Q: The target is a glycosyltransferase from Acinetobacter.
Target sequence: MSRHSICLNMIVKNEANIIVDTLDNIRSYIDIDYVVICDTGSTDETISVIERYLAQHQLAGEVHEHTWVNFAHNRNLALAQCEGKADYVFIFDADDRFHGQFSLPEPLNEDVYELQFRSAERDFFYTRQLLFKNNGCLHWVGVLHECLVEKISL
Starting binder sequence: GEKILDPHLSSYTGHVIIGANGSEISTFEEYREFYKERIEFFKKKIEEADEEDKEIFKYFLEYYETLLRLLDEGILSKRFKILQ

Structure prediction before any mutation:
Amino acid sequence: MSRHSICLNMIVKNEANIIVDTLDNIRSYIDIDYVVICDTGSTDETISVIERYLAQHQLAGEVHEHTWVNFAHNRNLALAQCEGKADYVFIFDADDRFHGQFSLPEPLNEDVYELQFRSAERDFFYTRQLLFKNNGCLHWVGVLHECLVEKISL
Amino acid sequence: GEKILDPHLSSYTGHVIIGANGSEISTFEEYREFYKERIEFFKKKIEEADEEDKEIFKYFLEYYETLLRLLDEGILSKRFKILQ
Repeated sequence: MSRHSICLNMIVKNEANIIVDTLDNIRSYIDIDYVVICDTGSTDETISVIERYLAQHQLAGEVHEHTWVNFAHNRNLALAQCEGKADYVFIFDADDRFHGQFSLPEPLNEDVYELQFRSAERDFFYTRQLLFKNNGCLHWVGVLHECLVEKISL
Repeated sequence: GEKILDPHLSSYTGHVIIGANGSEISTFEEYREFYKERIEFFKKKIEEADEEDKEIFKYFLEYYETLLRLLDEGILSKRFKILQ
């Protein structure tokens, strides 16, 4: 029965048309215990759609609004809202999709997991740092290409 | 000064998450070799690409170059795993 809890962490802008499908897709693969979604300037119904989704599915969660600056900055603002909410943070973008077979390792014990992405249109793959311990030791760096690194202790 | 390729924008050009079903990478040397292989892959893709696709592949080239540098500087987490 002891499994690590997972906080979904997402930054979004103008995703009202797809966000429900994305949340349904994630939840068909991963048991999400808490949701933190940070809107970066939507002008459509994105926020209200997400809030209705959380209420309809009785999902614990929060929607925050932050001014867009860059990926590392905004991912760090979003990560800060996950403090104390779960054992692990799971990053997923609103337009990402799980396909095929996927299961999280049991037990989760690594600091950072990278997940593989494949481009259907361009026949290549890449990886992203998407699942990591929610222990205050990690943060995003890089204005152009955000990467997850250990915080420097002072 | 932002790059024209934005991960949010690039997802409109198509990408897919593949369920994990591959070898695990668990040591720093295995990560180093993986990032080096990714760098070489994207260098080759850039040589073959039209101008539009070059910017996509340059983004990933720079990404893996950054990861390799951070790994060598000892500031990436010591314990992480790639789920394939």
Every structure and effect discussed here is a computed estimate, not a measurement, and only experiments could confirm it. The first candidate carries two replacements in the binder's third helix, Tyr64Trp and Leu70Phe. How does it fare?

A: It is predicted to destabilize the complex severely, so the starting design remains the current lead. There, Tyr64 packs against the target's Tyr126 and its side chain hydrogen bonds to Thr127, both backbone and side chain, while Leu70 packs on the target's Cys147. With both replacements the prediction no longer settles on a trustworthy arrangement, so there are no new contacts to compare. Both new side chains are bulkier, and tryptophan lacks tyrosine's hydroxyl, which may be part of the problem. The pair cannot be separated.

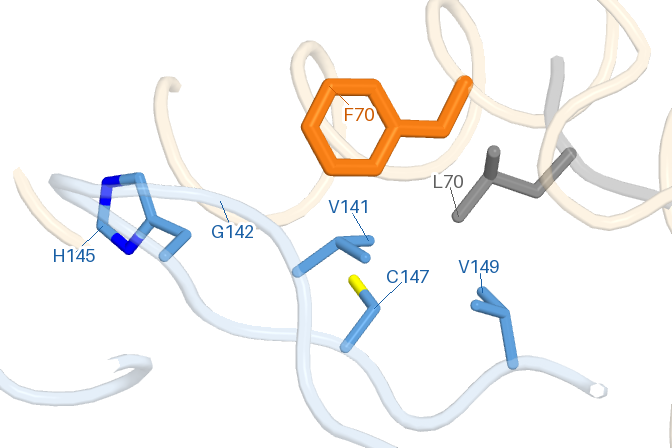
Close-up of Leu70Phe, with the old side chain in gray, the new one in orange and the target's Val141, Gly142, His145, Cys147 and Val149 in blue. The close-ups each come from a single predicted structure, whose polar contacts are dashed; only those that persist from model to model count as bonds in the text.

Q: Next come Phe34Leu in the second helix and Ile82Tyr in the second strand. What happens?

A: This candidate is expected to hurt, and neither replacement is kept. In the current lead, the binder's Phe34 packs on the target's Phe125 and Thr127, and Ile82 packs on Glu114. Leu34 holds no lasting contact with the target, and Tyr82 keeps only a faint touch on Glu114. The binder also shifts, and its His8 comes away from the target's Phe71. Losing an aromatic ring beside Phe125 may contribute, though the two changes were made together.

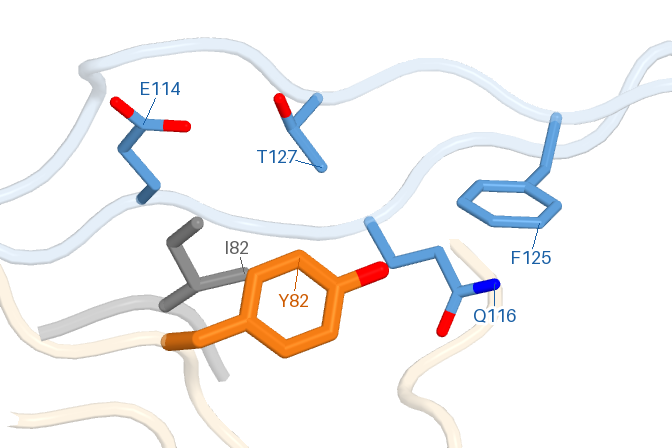
Close-up of Ile82Tyr with the target's Glu114, Gln116, Phe125 and Thr127.

Q: What about Ile56Leu with Tyr63Ile, both in the third helix?

A: The pair is predicted to destabilize the complex, so the current lead stands. Leu56 still packs on the target's Arg122, as Ile56 did, and adds Phe124. Ile63 keeps tyrosine's packing on His145 but loses Cys147. The pose moves here too, again parting His8 from Phe71. One possible reason is that isoleucine offers less surface than tyrosine's ring at position 63, but the pairing leaves that open.

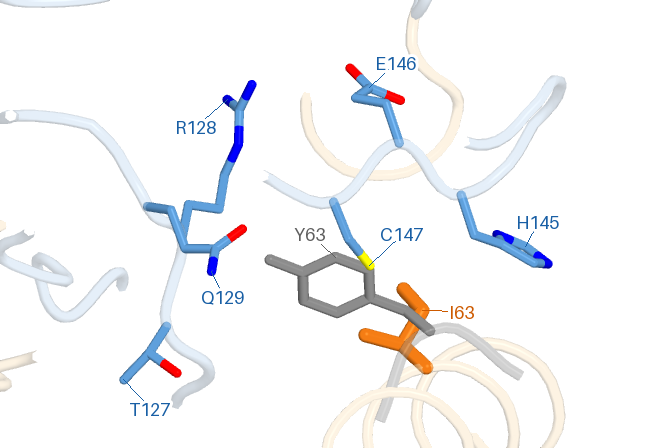
Close-up of Tyr63Ile with the target's Thr127, Arg128, Gln129, His145, Glu146 and Cys147.

Q: Now a single replacement at the binder's last residue, in a loop: Gln84Ile. Does it matter?

A: Yes, it is predicted to stabilize the complex, and Ile84 is carried forward in a new current lead. Gln84 makes only marginal contact with the target's Gln116; Ile84 makes equally marginal contact with Gln116 and Thr127. Contacts that light hardly account for the gain. Isoleucine's nonpolar character may simply suit this edge better than glutamine's polar side chain.

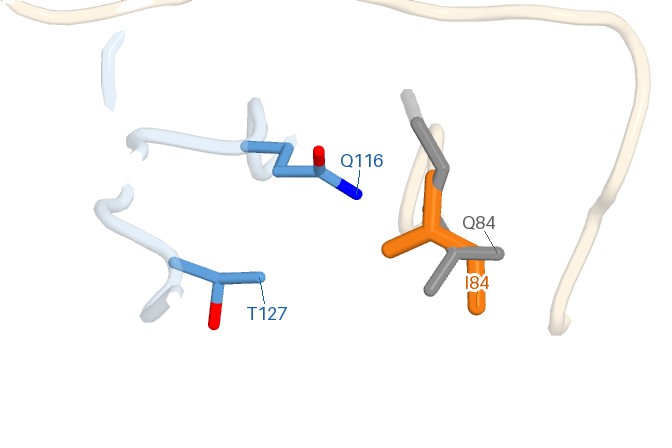
Close-up of Gln84Ile with the target's Gln116 and Thr127.

Q: On top of that, Ile18Val and Ser77Pro, both in loops. What is the verdict?

A: Together they are expected to help, and both join the current lead. Ile18 packs on the target's Phe102 and Leu115; Val18 instead packs on Gln116 and pairs with it backbone to backbone. Ser77 hydrogen bonds to the target's Asp111, whereas Pro77 gives that up to pack on Val112 and Leu138. Nearby, the binder's His15 gains a hydrogen bond to Tyr126, and Val16 regains backbone pairing with Arg118. Nonpolar proline plausibly suits Val112 and Leu138, but the gain belongs to the pair.

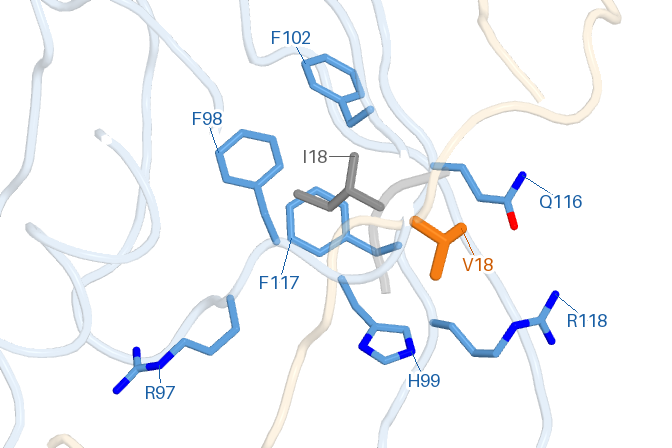
Close-up of Ile18Val with the target's Arg97, Phe98, His99, Phe102, Gln116, Phe117 and Arg118.

Q: The following candidate has Ile75Val in a loop and Arg79Asn at the start of the second strand. How does it compare?

A: It is predicted to stabilize the complex further, so Val75 and Asn79 are carried forward. Val75 preserves everything Ile75 did: packing on the target's Val149 and a backbone pairing with Glu150. Arg79 forms a salt bridge with the target's Glu110, which Asn79 cannot. Asn79 does retain the backbone bonds to Asp111 and Val112, and it packs on Asp111. The lost salt bridge makes the gain surprising, and the contacts do not clearly explain it.

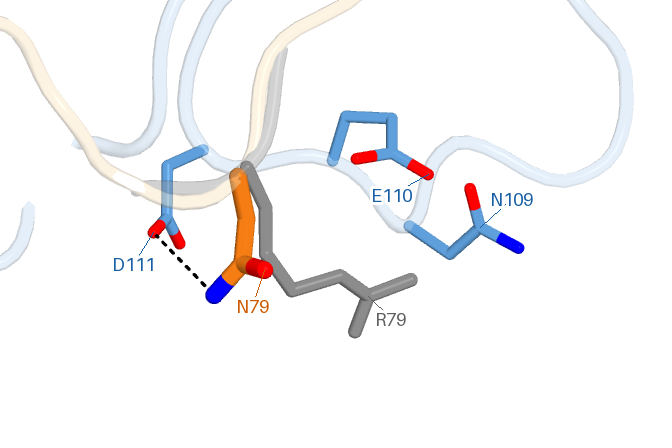
Close-up of Arg79Asn with the target's Asn109, Glu110 and Asp111.

Q: Tyr35Gln in the second helix and Lys81Met in the second strand come next. What do they do?

A: They are expected to hurt, and the current lead is unchanged. Tyr35 hydrogen bonds to and packs on the target's Glu114; Gln35 has no lasting contact, although the binder's Tyr31 moves in to bond with Glu114 instead. Met81 keeps lysine's backbone pairing with Val112 and Glu114 and its packing on Glu110 and Tyr113, but the salt bridge to Glu110 disappears. Losing a positive charge beside an acidic residue is a likely cost, though its share cannot be isolated.

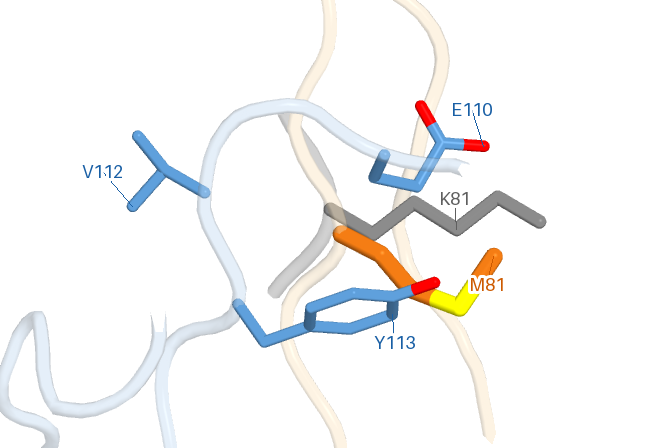
Close-up of Lys81Met with the target's Glu110, Val112 and Tyr113.

Q: Back in the third helix, consider Tyr63Lys with Thr66Val.

A: This candidate is predicted to destabilize the complex, and neither change is adopted. In the current lead, Tyr63 packs on the target's Cys147, and Thr66 only grazes His145 and Cys147. Lys63 and Val66 both pack on His145 instead. Lysine's charge finds no opposite partner here, which may be why the new contact does not pay, but Val66 could also play a part.

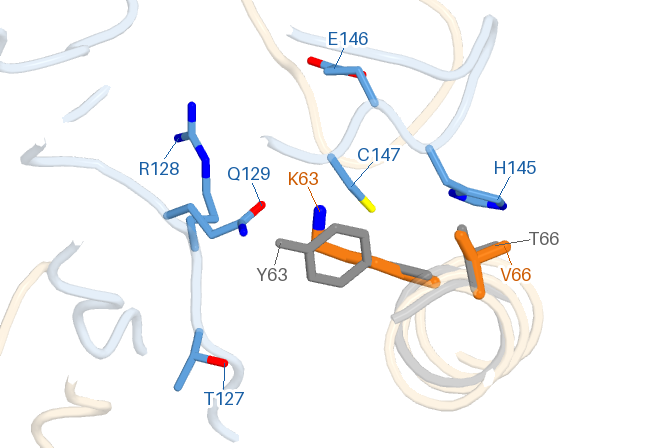
Close-up of Tyr63Lys and Thr66Val with the target's Thr127, Arg128, Gln129, His145, Glu146 and Cys147.

Q: Thr13Ser at the first helix and Asn79Asp in the second strand?

A: Worse again: the pair is expected to hurt, so Thr13 and Asn79 stay. Position 13 makes only slight contact either way, with the target's Glu121 before and Ala120 after. Asp79 retains the backbone bonds to Asp111 and Val112 and the packing on Asp111, but now sets a negative charge near that acidic residue. Repulsion between the two is the likeliest explanation.

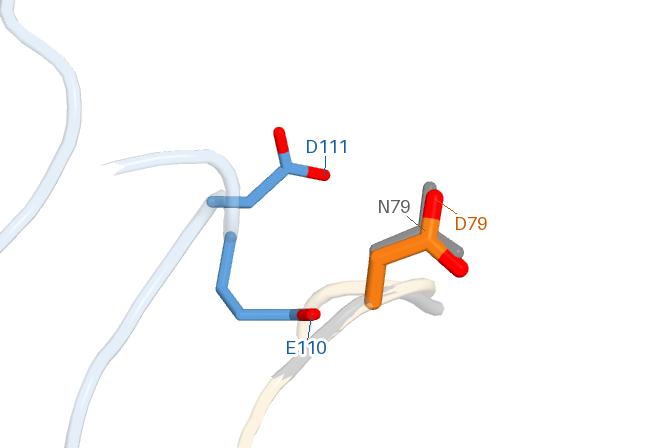
Close-up of Asn79Asp with the target's Glu110 and Asp111.

Q: Position 13 returns with a much larger residue: Thr13Trp, alongside Arg38Met in the second helix. What is the effect?

A: The predicted effect is neutral, and the current lead is kept. Trp13 packs on the target's Arg122 and bonds to it through its own backbone, where Thr13 did little. Arg38 packs on Phe125 and its side chain hydrogen bonds to that residue's backbone; Met38 keeps the packing and loses the bond. Other contacts come and go, including a lost one between the binder's Ile56 and Arg122. Gains and losses may roughly cancel, but the individual contributions are unknown.

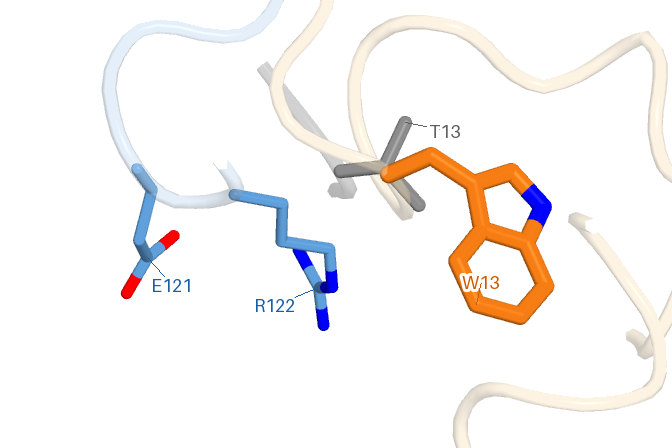
Close-up of Thr13Trp with the target's Glu121 and Arg122.

Q: What of Leu5Glu, in the loop near the start of the chain, with Phe80Tyr in the second strand?

A: No real change is predicted, so neither is carried forward. Leu5 packs on the target's Leu144, a contact that Glu5 drops. Phe80 packs on Val112; Tyr80 keeps that, adds packing on Glu114, and gains hydrogen bonds to Glu114 and Gln129. Tyrosine's polar hydroxyl suits those neighbors, so its bonds may offset losses elsewhere, among them Pro77's packing on Leu138.

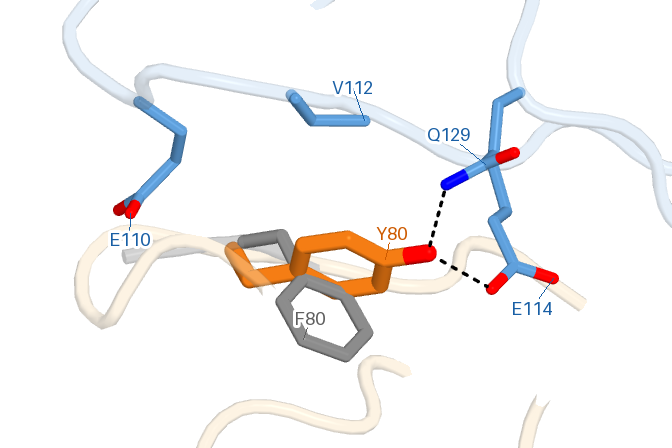
Close-up of Phe80Tyr with the target's Glu110, Val112, Glu114 and Gln129.

Q: Now Val75Ala in the loop and Ile82Pro in the second strand.

A: This combination is predicted to destabilize the complex severely, and the current lead holds. Ala75 keeps the backbone pairing with the target's Glu150 but no longer packs on Val149. Ile82 packs on Glu114 and Thr127, while Pro82 has no lasting contact at all. Both new side chains are smaller, and the lost packing probably matters, though how the damage divides between them is unclear.

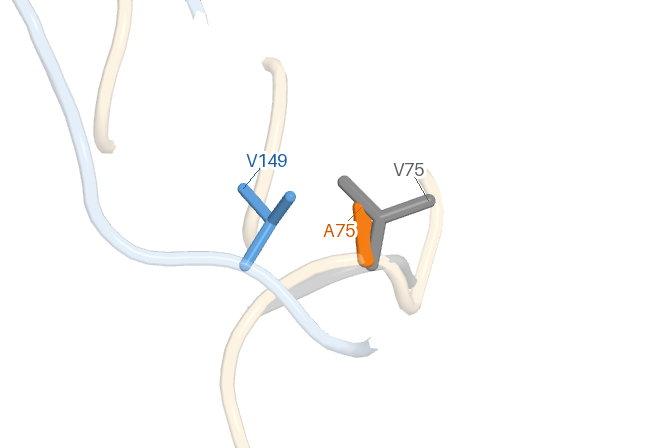
Close-up of Val75Ala with the target's Val149.

Q: Arg38His is tested alone. What does it show?

A: It is expected to hurt, so Arg38 remains. The side chain's hydrogen bond to the backbone of the target's Phe125 is gone, and His38 scarcely meets that residue. Some packing appears elsewhere, such as the binder's Ile56 on Phe124, while Ile17 loses Phe102 and Leu130. Histidine is shorter than arginine, so it may not reach far enough to replace what is lost.

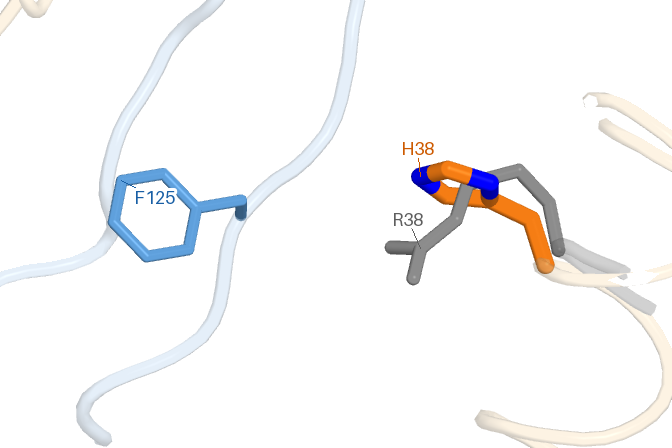
Close-up of Arg38His with the target's Phe125.

Q: Val18Ala and Lys78Met are both loop replacements. How do they do?

A: Poorly: the pair is predicted to destabilize the complex, and neither is kept. Val18 pairs with the target's Gln116 through its backbone and packs on Gln116 and Arg118. Ala18 has only weak touches, spread over His99, Gln101, Phe102 and Gln116. At position 78 the backbone bonds to Glu150 with either residue. Alanine's smaller side chain may give too little to pack with, but an effect from Met78 cannot be excluded.

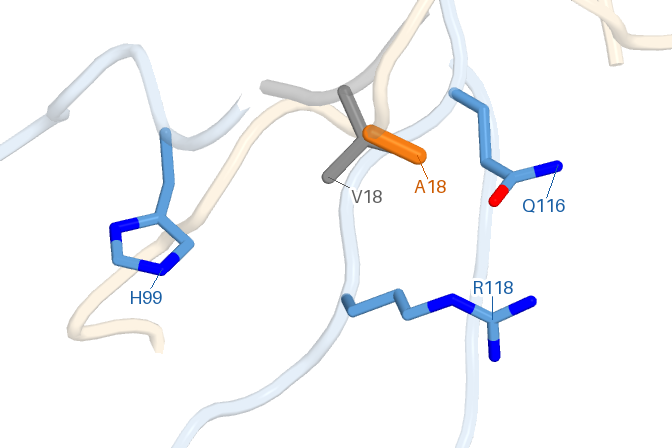
Close-up of Val18Ala with the target's His99, Gln116 and Arg118.

Q: Two arginines next: Tyr35Arg in the second helix and Phe60Arg in the third.

A: They are expected to hurt, leaving the current lead in place. Arg35 looks reasonable by itself, forming a salt bridge with the target's Glu114 and a hydrogen bond to Thr127. Phe60 packs on Phe124 and Tyr126; Arg60 bonds to and packs on Tyr126, loses Phe124, and brings its positive charge near the target's Arg128. Repulsion there may outweigh the new bonds, although the two arginines were not tried separately.

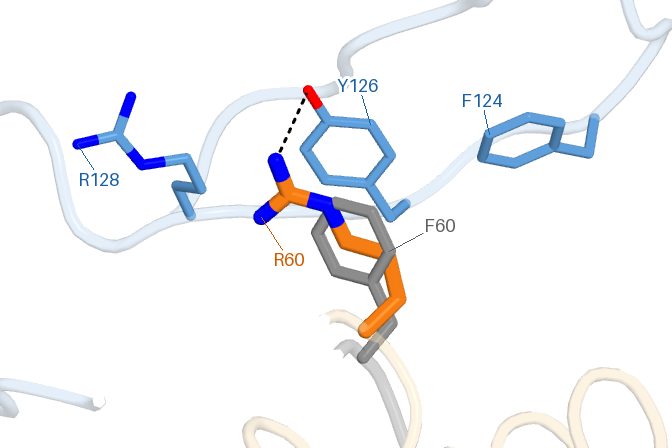
Close-up of Phe60Arg with the target's Phe124, Tyr126 and Arg128.

Q: And a gentler change at the same place, Phe60Tyr alone?

A: The complex is predicted to be about as stable as before, so Phe60 stays. Tyr60 keeps the packing on the target's Phe124 and Tyr126 and adds a hydrogen bond to Tyr126. Keeping an aromatic ring probably preserves what matters here, while the extra bond brings no clear predicted benefit.

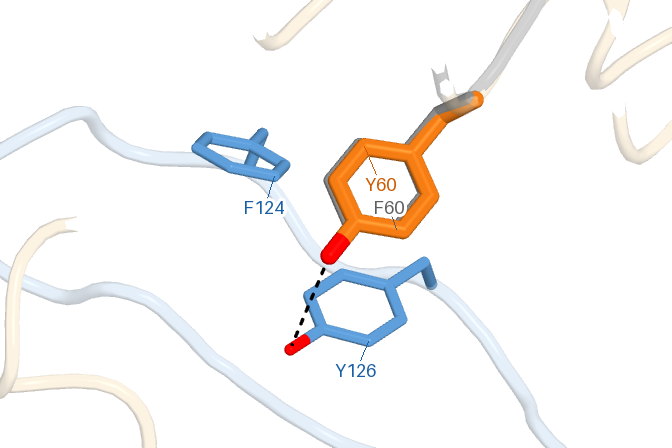
Close-up of Phe60Tyr with the target's Phe124 and Tyr126.

Q: Position 63 comes up once more, this time as Tyr63Glu alone.

A: It is expected neither to help nor to hurt noticeably, and the current lead keeps Tyr63. The packing on the target's Cys147 is lost, but Glu63 packs on Arg128 and His145, forms a salt bridge with Arg128 and hydrogen bonds to His145. A negative charge suits Arg128, which may make up for the missing aromatic packing.

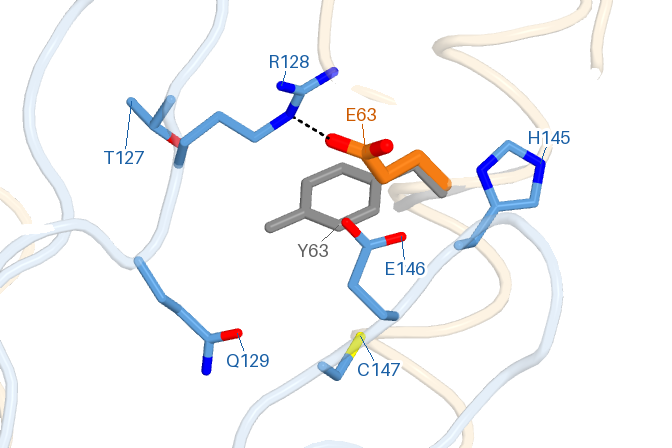
Close-up of Tyr63Glu with the target's Thr127, Arg128, Gln129, His145, Glu146 and Cys147.

Q: Which design is the best overall, then?

A: It is the lead carrying Ile18Val, Ile75Val, Ser77Pro, Arg79Asn and Gln84Ile, and it is predicted to stabilize the complex far more than the starting design does.
Final binder sequence: GEKILDPHLSSYTGHVIVGANGSEISTFEEYREFYKERIEFFKKKIEEADEEDKEIFKYFLEYYETLLRLLDEGVLPKNFKILI

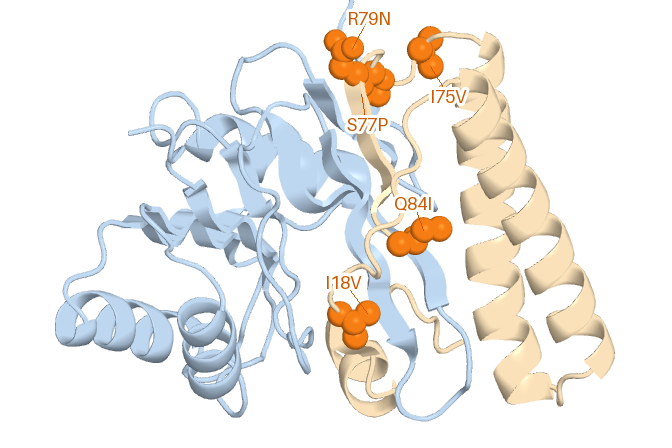
The whole final complex, with the target in pale blue, the binder in pale orange and the side chains that differ from the start as orange spheres.

Q: What does this target want from a binder?

A: The predictions favor nonpolar and aromatic side chains over its greasy patches, backbone pairing along its exposed strands, and charges matched to their neighbors. In the final model, the binder's Ile17 sits among the target's Phe92, Phe98, Phe102, Phe117 and Leu130, while Phe34, Phe41, Phe42, Phe57 and Phe60 cover Phe124, Phe125 and Tyr126. Position 60 tolerates phenylalanine or tyrosine; arginine there fared worse, but only in a pair.

Along the second strand, residues 79 to 83 pair with the target's backbone from Asp111 to Glu114. Asn79 belongs to an improved pair, and aspartate, beside Asp111, to a worse one. Ile82 is best left alone, since tyrosine and proline both appeared in losing pairs. Compact nonpolar residues look suitable at 18, 75 and 77, though alanine at 18 or 75 came with losses. At the chain's end, isoleucine is favored over glutamine, and that replacement was tested alone.

Polar side chains earn their place where they have a partner: Asp53 with Arg122, Glu62 with His145, Tyr64 with Thr127, Lys81 with Glu110. Arg38 is clearly preferred to histidine, while methionine remains unresolved. Position 63 accepts tyrosine or glutamate, but lysine and isoleucine came with losses. The main things to avoid are like charges facing each other, side chains too small to keep their packing, and swaps that give up a bond without replacing it.